The target was a histidine kinase, possibly a single domain of it, from an unclassified member of Candidatus Margulisiibacteriota. Its binding site was helical, with acidic side chains, nonpolar ones and a pair of serines on offer.

Target sequence: MDNSNSQIALHMPKGEKFLTVARLAASGIASKMNFPQDEIEDIKMALTEACNNTLPSFNECKNNICINFLMQSDKLEITIEDKSQILEKEDYEKKNALGISFIKSLMDEMEYITDKKLGTTIKMSKYKDG

The starting design, a 69-residue minibinder: SLEKEIKKTTKKFRRTLKKNVKAGMVKNKELVKELAVRTFSPPLGDIGKEYVEENLDELYKMFLEIKAQ

All structures and binding effects here were computed, not measured, and may be mistaken.

The first step mutated the binder's Lys12 to Arg and Asn20 to Gln, both in helix 1. Lys12 had formed salt bridges with the target's Asp38 and Asp42, and Asn20 a hydrogen bond with its Ser101. The binder ended up with much worse predicted binding. Gln20 kept the hydrogen bond, but Arg12 lost Asp38, suggesting that positive charge alone did not reproduce lysine's fit.

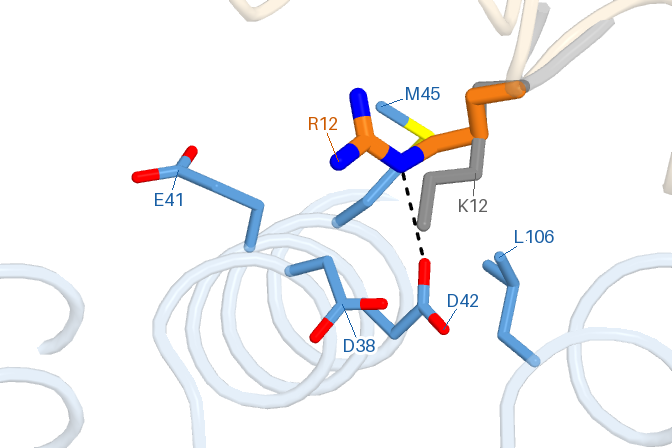
Lys12 to Arg near the target's Asp38, Glu41 and Asp42, with the old side chain gray, the new one orange and target residues blue. The close-ups each come from a single predicted structure, whose polar contacts are dashed; the text counts only contacts that most of the models share.

The next step changed Lys19, hydrogen-bonded to the backbone of the target's Ser105, to Gln, and Leu31, which grazed its Leu98, to Ser. The variant showed a loss in predicted affinity. Gln19 still touched Ser105 but lacked the hydrogen bond, a plausible cause.

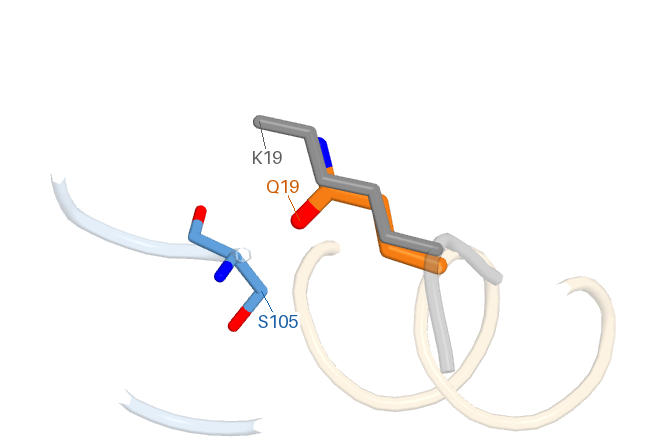
Lys19 to Gln beside the target's Ser105.

Met25, in a binder loop resting on the target's Ala97, Leu98 and Ser101, then became Phe, while Glu34, at the edge of Leu98, became Lys. With these installed, the binder was predicted to be far inferior. It could not be placed reliably on the target, so no contacts explained the result.

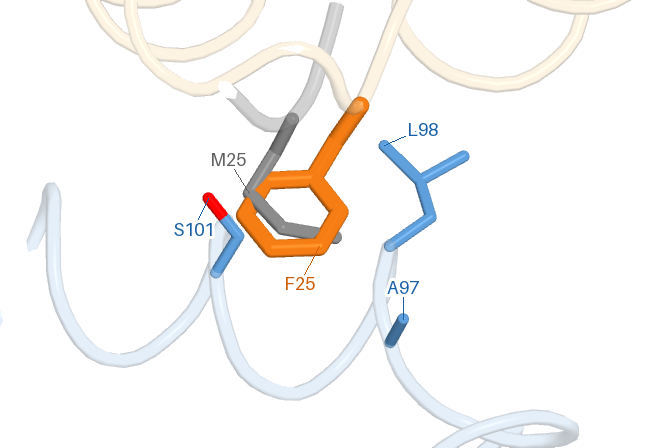
Met25 to Phe near the target's Ala97, Leu98 and Ser101.

Asn20 to Ile and Met25 to Lys together altered the residues lying against the target's Ser101. Predicted binding ended up much worse, again without a dependable complex. Isoleucine cannot hydrogen-bond through its side chain, and lysine brought charge toward a largely nonpolar patch; either might have mattered.

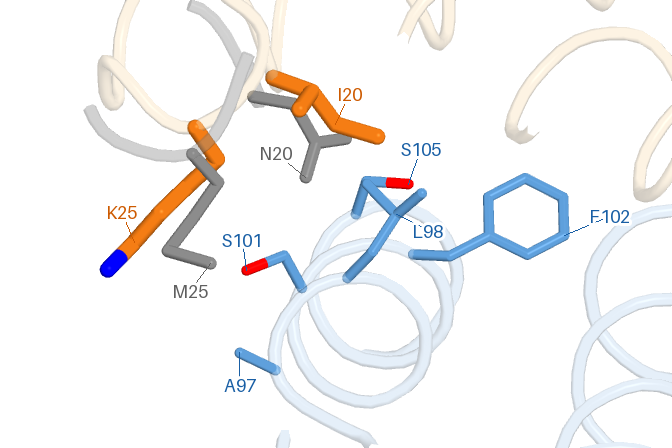
Asn20 to Ile and Met25 to Lys around the target's Leu98 and Ser101.

Met25 to Ala was paired with Arg38 to Ile. In helix 2, Arg38 had lain along the target's Leu98 and Phe102 and formed a salt bridge with Glu49. The computed loss in affinity was large. Ile38 kept those neighbors without the salt bridge, Ala25 hardly reached the target, and Lys12 lost its bonds to Asp38. Both shorter side chains probably gave up useful contact.

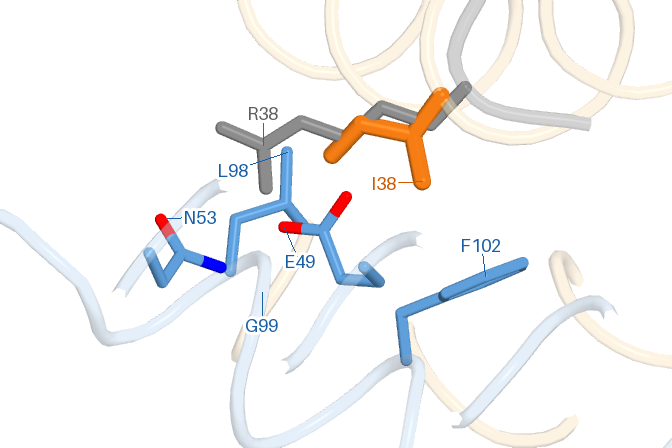
Arg38 to Ile near the target's Glu49, Leu98 and Phe102.

Another step mutated the loop's Met25 to Gln and Glu50, in helix 3 and without lasting target contact, to Lys. The binder was predicted to be roughly equivalent, and the starting design remained the running best. Gln25 held Ala97 and Ser101, though not Leu98, so a flexible, neutral side chain of methionine's approximate size seemed acceptable.

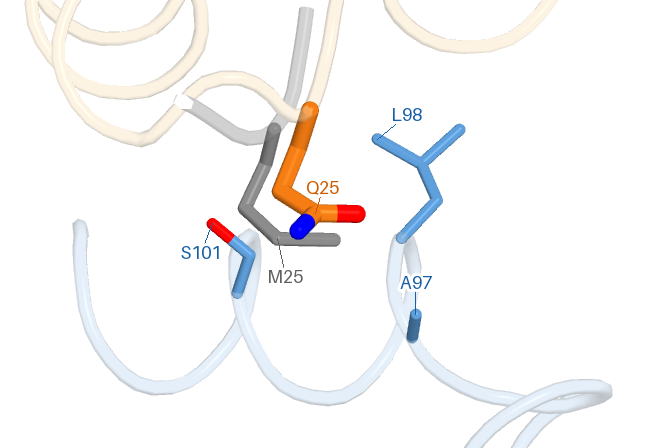
Met25 to Gln near the target's Ala97, Leu98 and Ser101.

Lys19 to Ser and Arg38 to Thr replaced the partners of the target's Ser105 backbone and Glu49. The binder ended up binding much worse in the prediction, with no trustworthy placement. Both replacements were probably too short to make the original bonds.

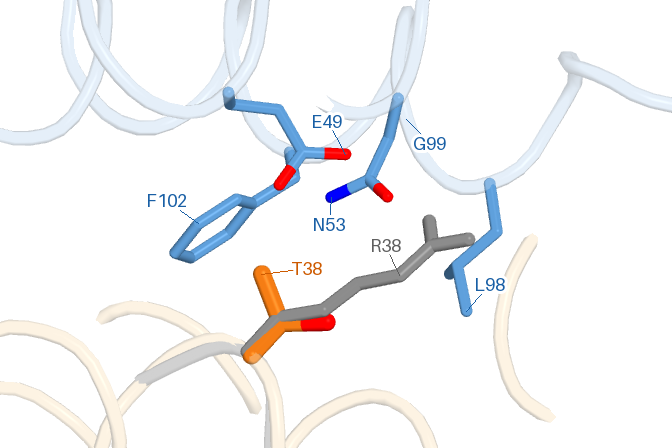
Arg38 to Thr, laid onto the earlier design's pose, near the target's Glu49, Leu98 and Phe102.

Thr16, which rested against the target's Phe102 and Ser105, next became His, and Asn20, the partner of Ser101, became Leu. The variant showed a large predicted loss in affinity, and its position was uncertain. Crowding by histidine or removal of asparagine's hydrogen bond could have been responsible.

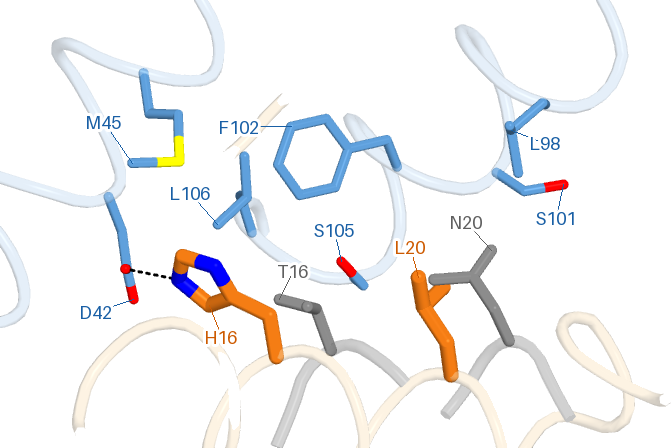
Thr16 to His and Asn20 to Leu near the target's Ser101, Phe102 and Ser105.

The following step mutated both Thr16 and Thr39 to Val. Thr16 adjoined the target's Phe102 from helix 1, while Thr39 only brushed Phe102 and Met45 from helix 2. The binder was predicted to be superior and became the running best. Both valines lay against Phe102, although Pro42 left the target's Thr48. Valine has threonine's shape with a methyl in place of the hydroxyl, which likely suited the aromatic ring.

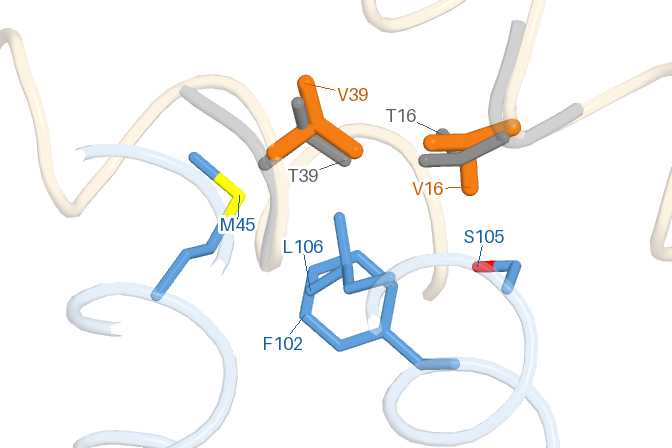
Thr16 to Val and Thr39 to Val around the target's Phe102.

On that design, Ala23 and Pro43, which had only skimmed the target's Ser101 and Met45 respectively, both became Met. Predicted binding ended up better, and the pair was carried forward. Met23 reached Lys104 and Ser105, and Met43 reached Glu41 and Met45. The binder's Lys12 and Arg15 also gained salt bridges with Glu41 and Asp38 respectively. The longer side chains probably covered unused surface at the margins.

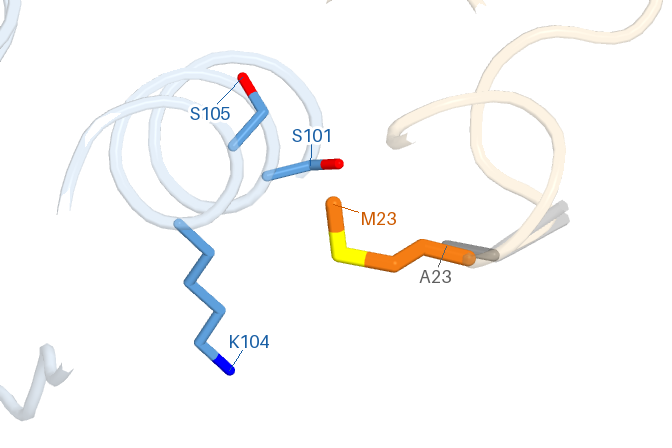
Ala23 to Met near the target's Ser101, Lys104 and Ser105.

Val16, against the target's Phe102, was then returned to Thr, and Met43, against Glu41 and Met45, became Gly. The variant suffered a large loss in computed affinity. Thr16 still touched Phe102, but Gly43 made no lasting contact, the binder's Lys8 lost its salt bridge to Glu41, and Lys12 lost those to Asp38 and Glu41. Removing methionine may have loosened this end of the interface, though the restored hydroxyl could have contributed.

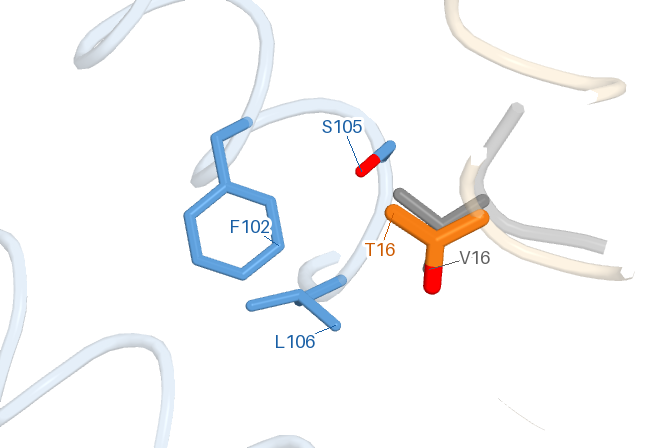
Val16 to Thr near the target's Phe102, Ser105 and Leu106.

In helix 2, Glu34, by now against the target's Leu98, was mutated to Gln, and Pro42, without a regular partner, to Phe. With these installed, the binder was predicted to be superior and became the running best. Gln34 stayed on Leu98, now uncharged. Phe42 met Lys44 and Met45, and Val39 gained Met45 as Met43 relinquished it. Added nonpolar contact and less charge beside a leucine were both plausible benefits.

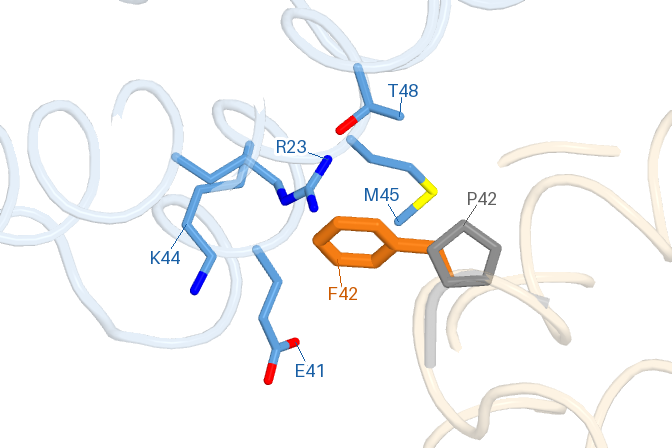
Pro42 to Phe near the target's Lys44, Met45 and Thr48.

Next, Met23, lying on the target's Lys104 and Ser105, became Lys, and Leu35, on Phe102, became Phe. Predicted binding ended up about as before, and neither mutation was kept. Lys23 hydrogen-bonded to Ser101 and Phe35 added Leu98, but Met25 lost Ala97 and Arg38 lost Leu98. Gains and losses apparently balanced.

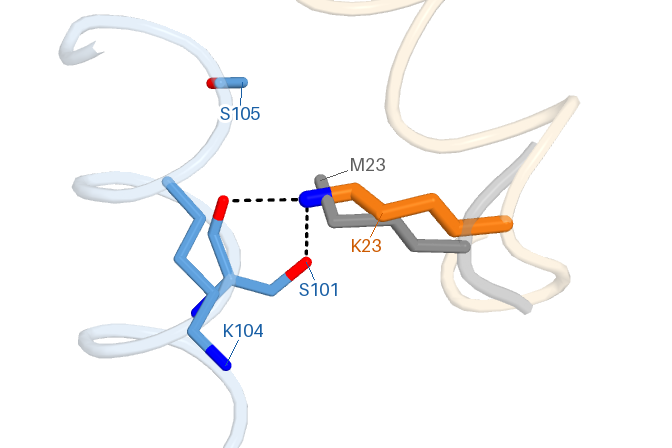
Met23 to Lys near the target's Ser101, Lys104 and Ser105.

Arg15 to Lys altered a residue salt-bridged to the target's Asp38 and Asp42, and Val39 to Leu one touching Met45 and Phe102. The variant showed a predicted loss in affinity. Leu39 kept the same neighbors, whereas Lys15 made no lasting contact and Lys12 lost Glu41. The depleted salt-bridge network was the likelier explanation.

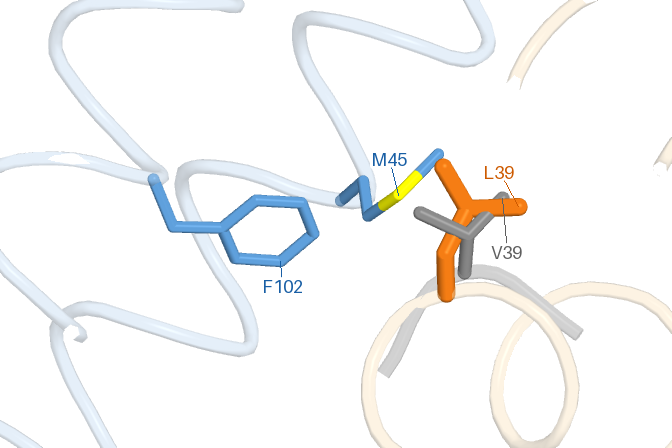
Val39 to Leu beside the target's Met45 and Phe102.

Lys8 to Gln and Arg38 to Tyr neutralized the residues paired with the target's Glu41 and Glu49. The binder was predicted to be inferior. Gln8 disengaged, and Tyr38 retained arginine's neighbors without its salt bridge. As with isoleucine there, surface contact apparently could not replace charge pairing, although Lys8's share was unresolved.

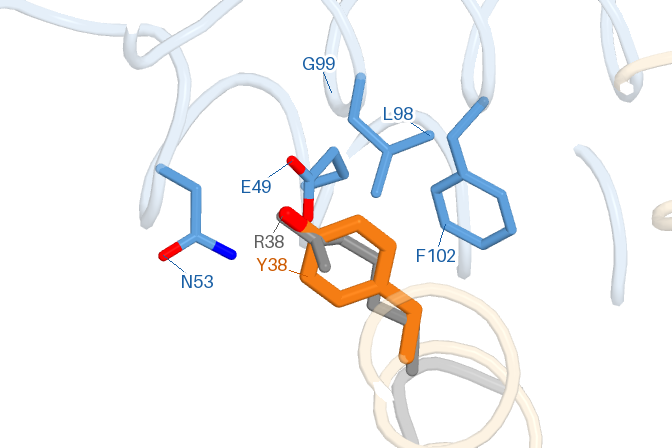
Arg38 to Tyr near the target's Glu49, Leu98 and Phe102.

Asn20, by then hydrogen-bonded to the target's Ser101 and Ser105, became Tyr, while Phe42, against Lys44 and Met45, became Leu. Predicted binding ended up much worse. Tyr20 exchanged the serine hydrogen bonds for one to the backbone of Phe102, and Leu42 left Lys44 while reaching Thr48 and Phe102. Met25 lost Ala97 and Gln34 lost Leu98, suggesting that the bulky tyrosine disturbed nearby packing.

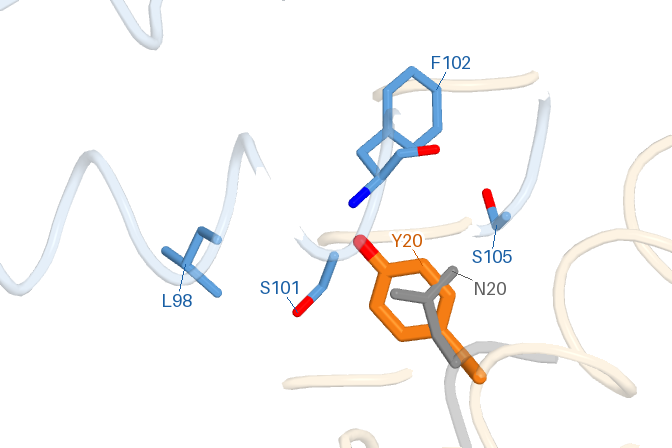
Asn20 to Tyr near the target's Ser101, Phe102 and Ser105.

The best design overall carried Thr16 to Val, Ala23 to Met, Glu34 to Gln, Thr39 to Val, Pro42 to Phe and Pro43 to Met. It had a confidently modelled interface and was predicted to bind far better than the starting design.

Final sequence: SLEKEIKKTTKKFRRVLKKNVKMGMVKNKELVKQLAVRVFSFMLGDIGKEYVEENLDELYKMFLEIKAQ

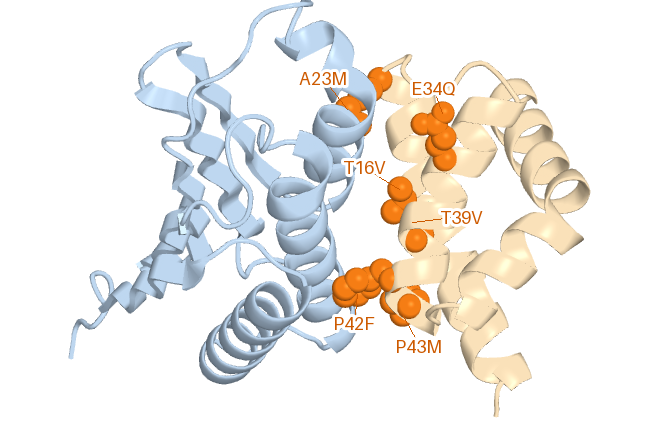
The final complex, with the target pale blue, the binder pale orange and side chains differing from the start as orange spheres.

The predictions favored a nonpolar center bordered by specific polar bonds, though paired mutations left individual contributions uncertain. The target's Phe102 and Met45 suited compact hydrophobic residues at binder positions 16 and 39, supported by Leu35 and Phe42. Methionines at 23 and 43 covered the margins, and neutral, flexible side chains at 25 and 34 suited the area around Leu98.

The target's Asp38, Glu41 and Asp42 called for the binder's Lys8, Lys12 and Arg15, and its Glu49 for Arg38. Near its serines, Lys19 and Asn20 were favored as hydrogen-bonding partners. The predictions argued against neutralizing those basic residues, assuming lysine and arginine to be interchangeable, cutting positions 25 or 43 down to very small residues, or replacing Asn20, even with glutamine.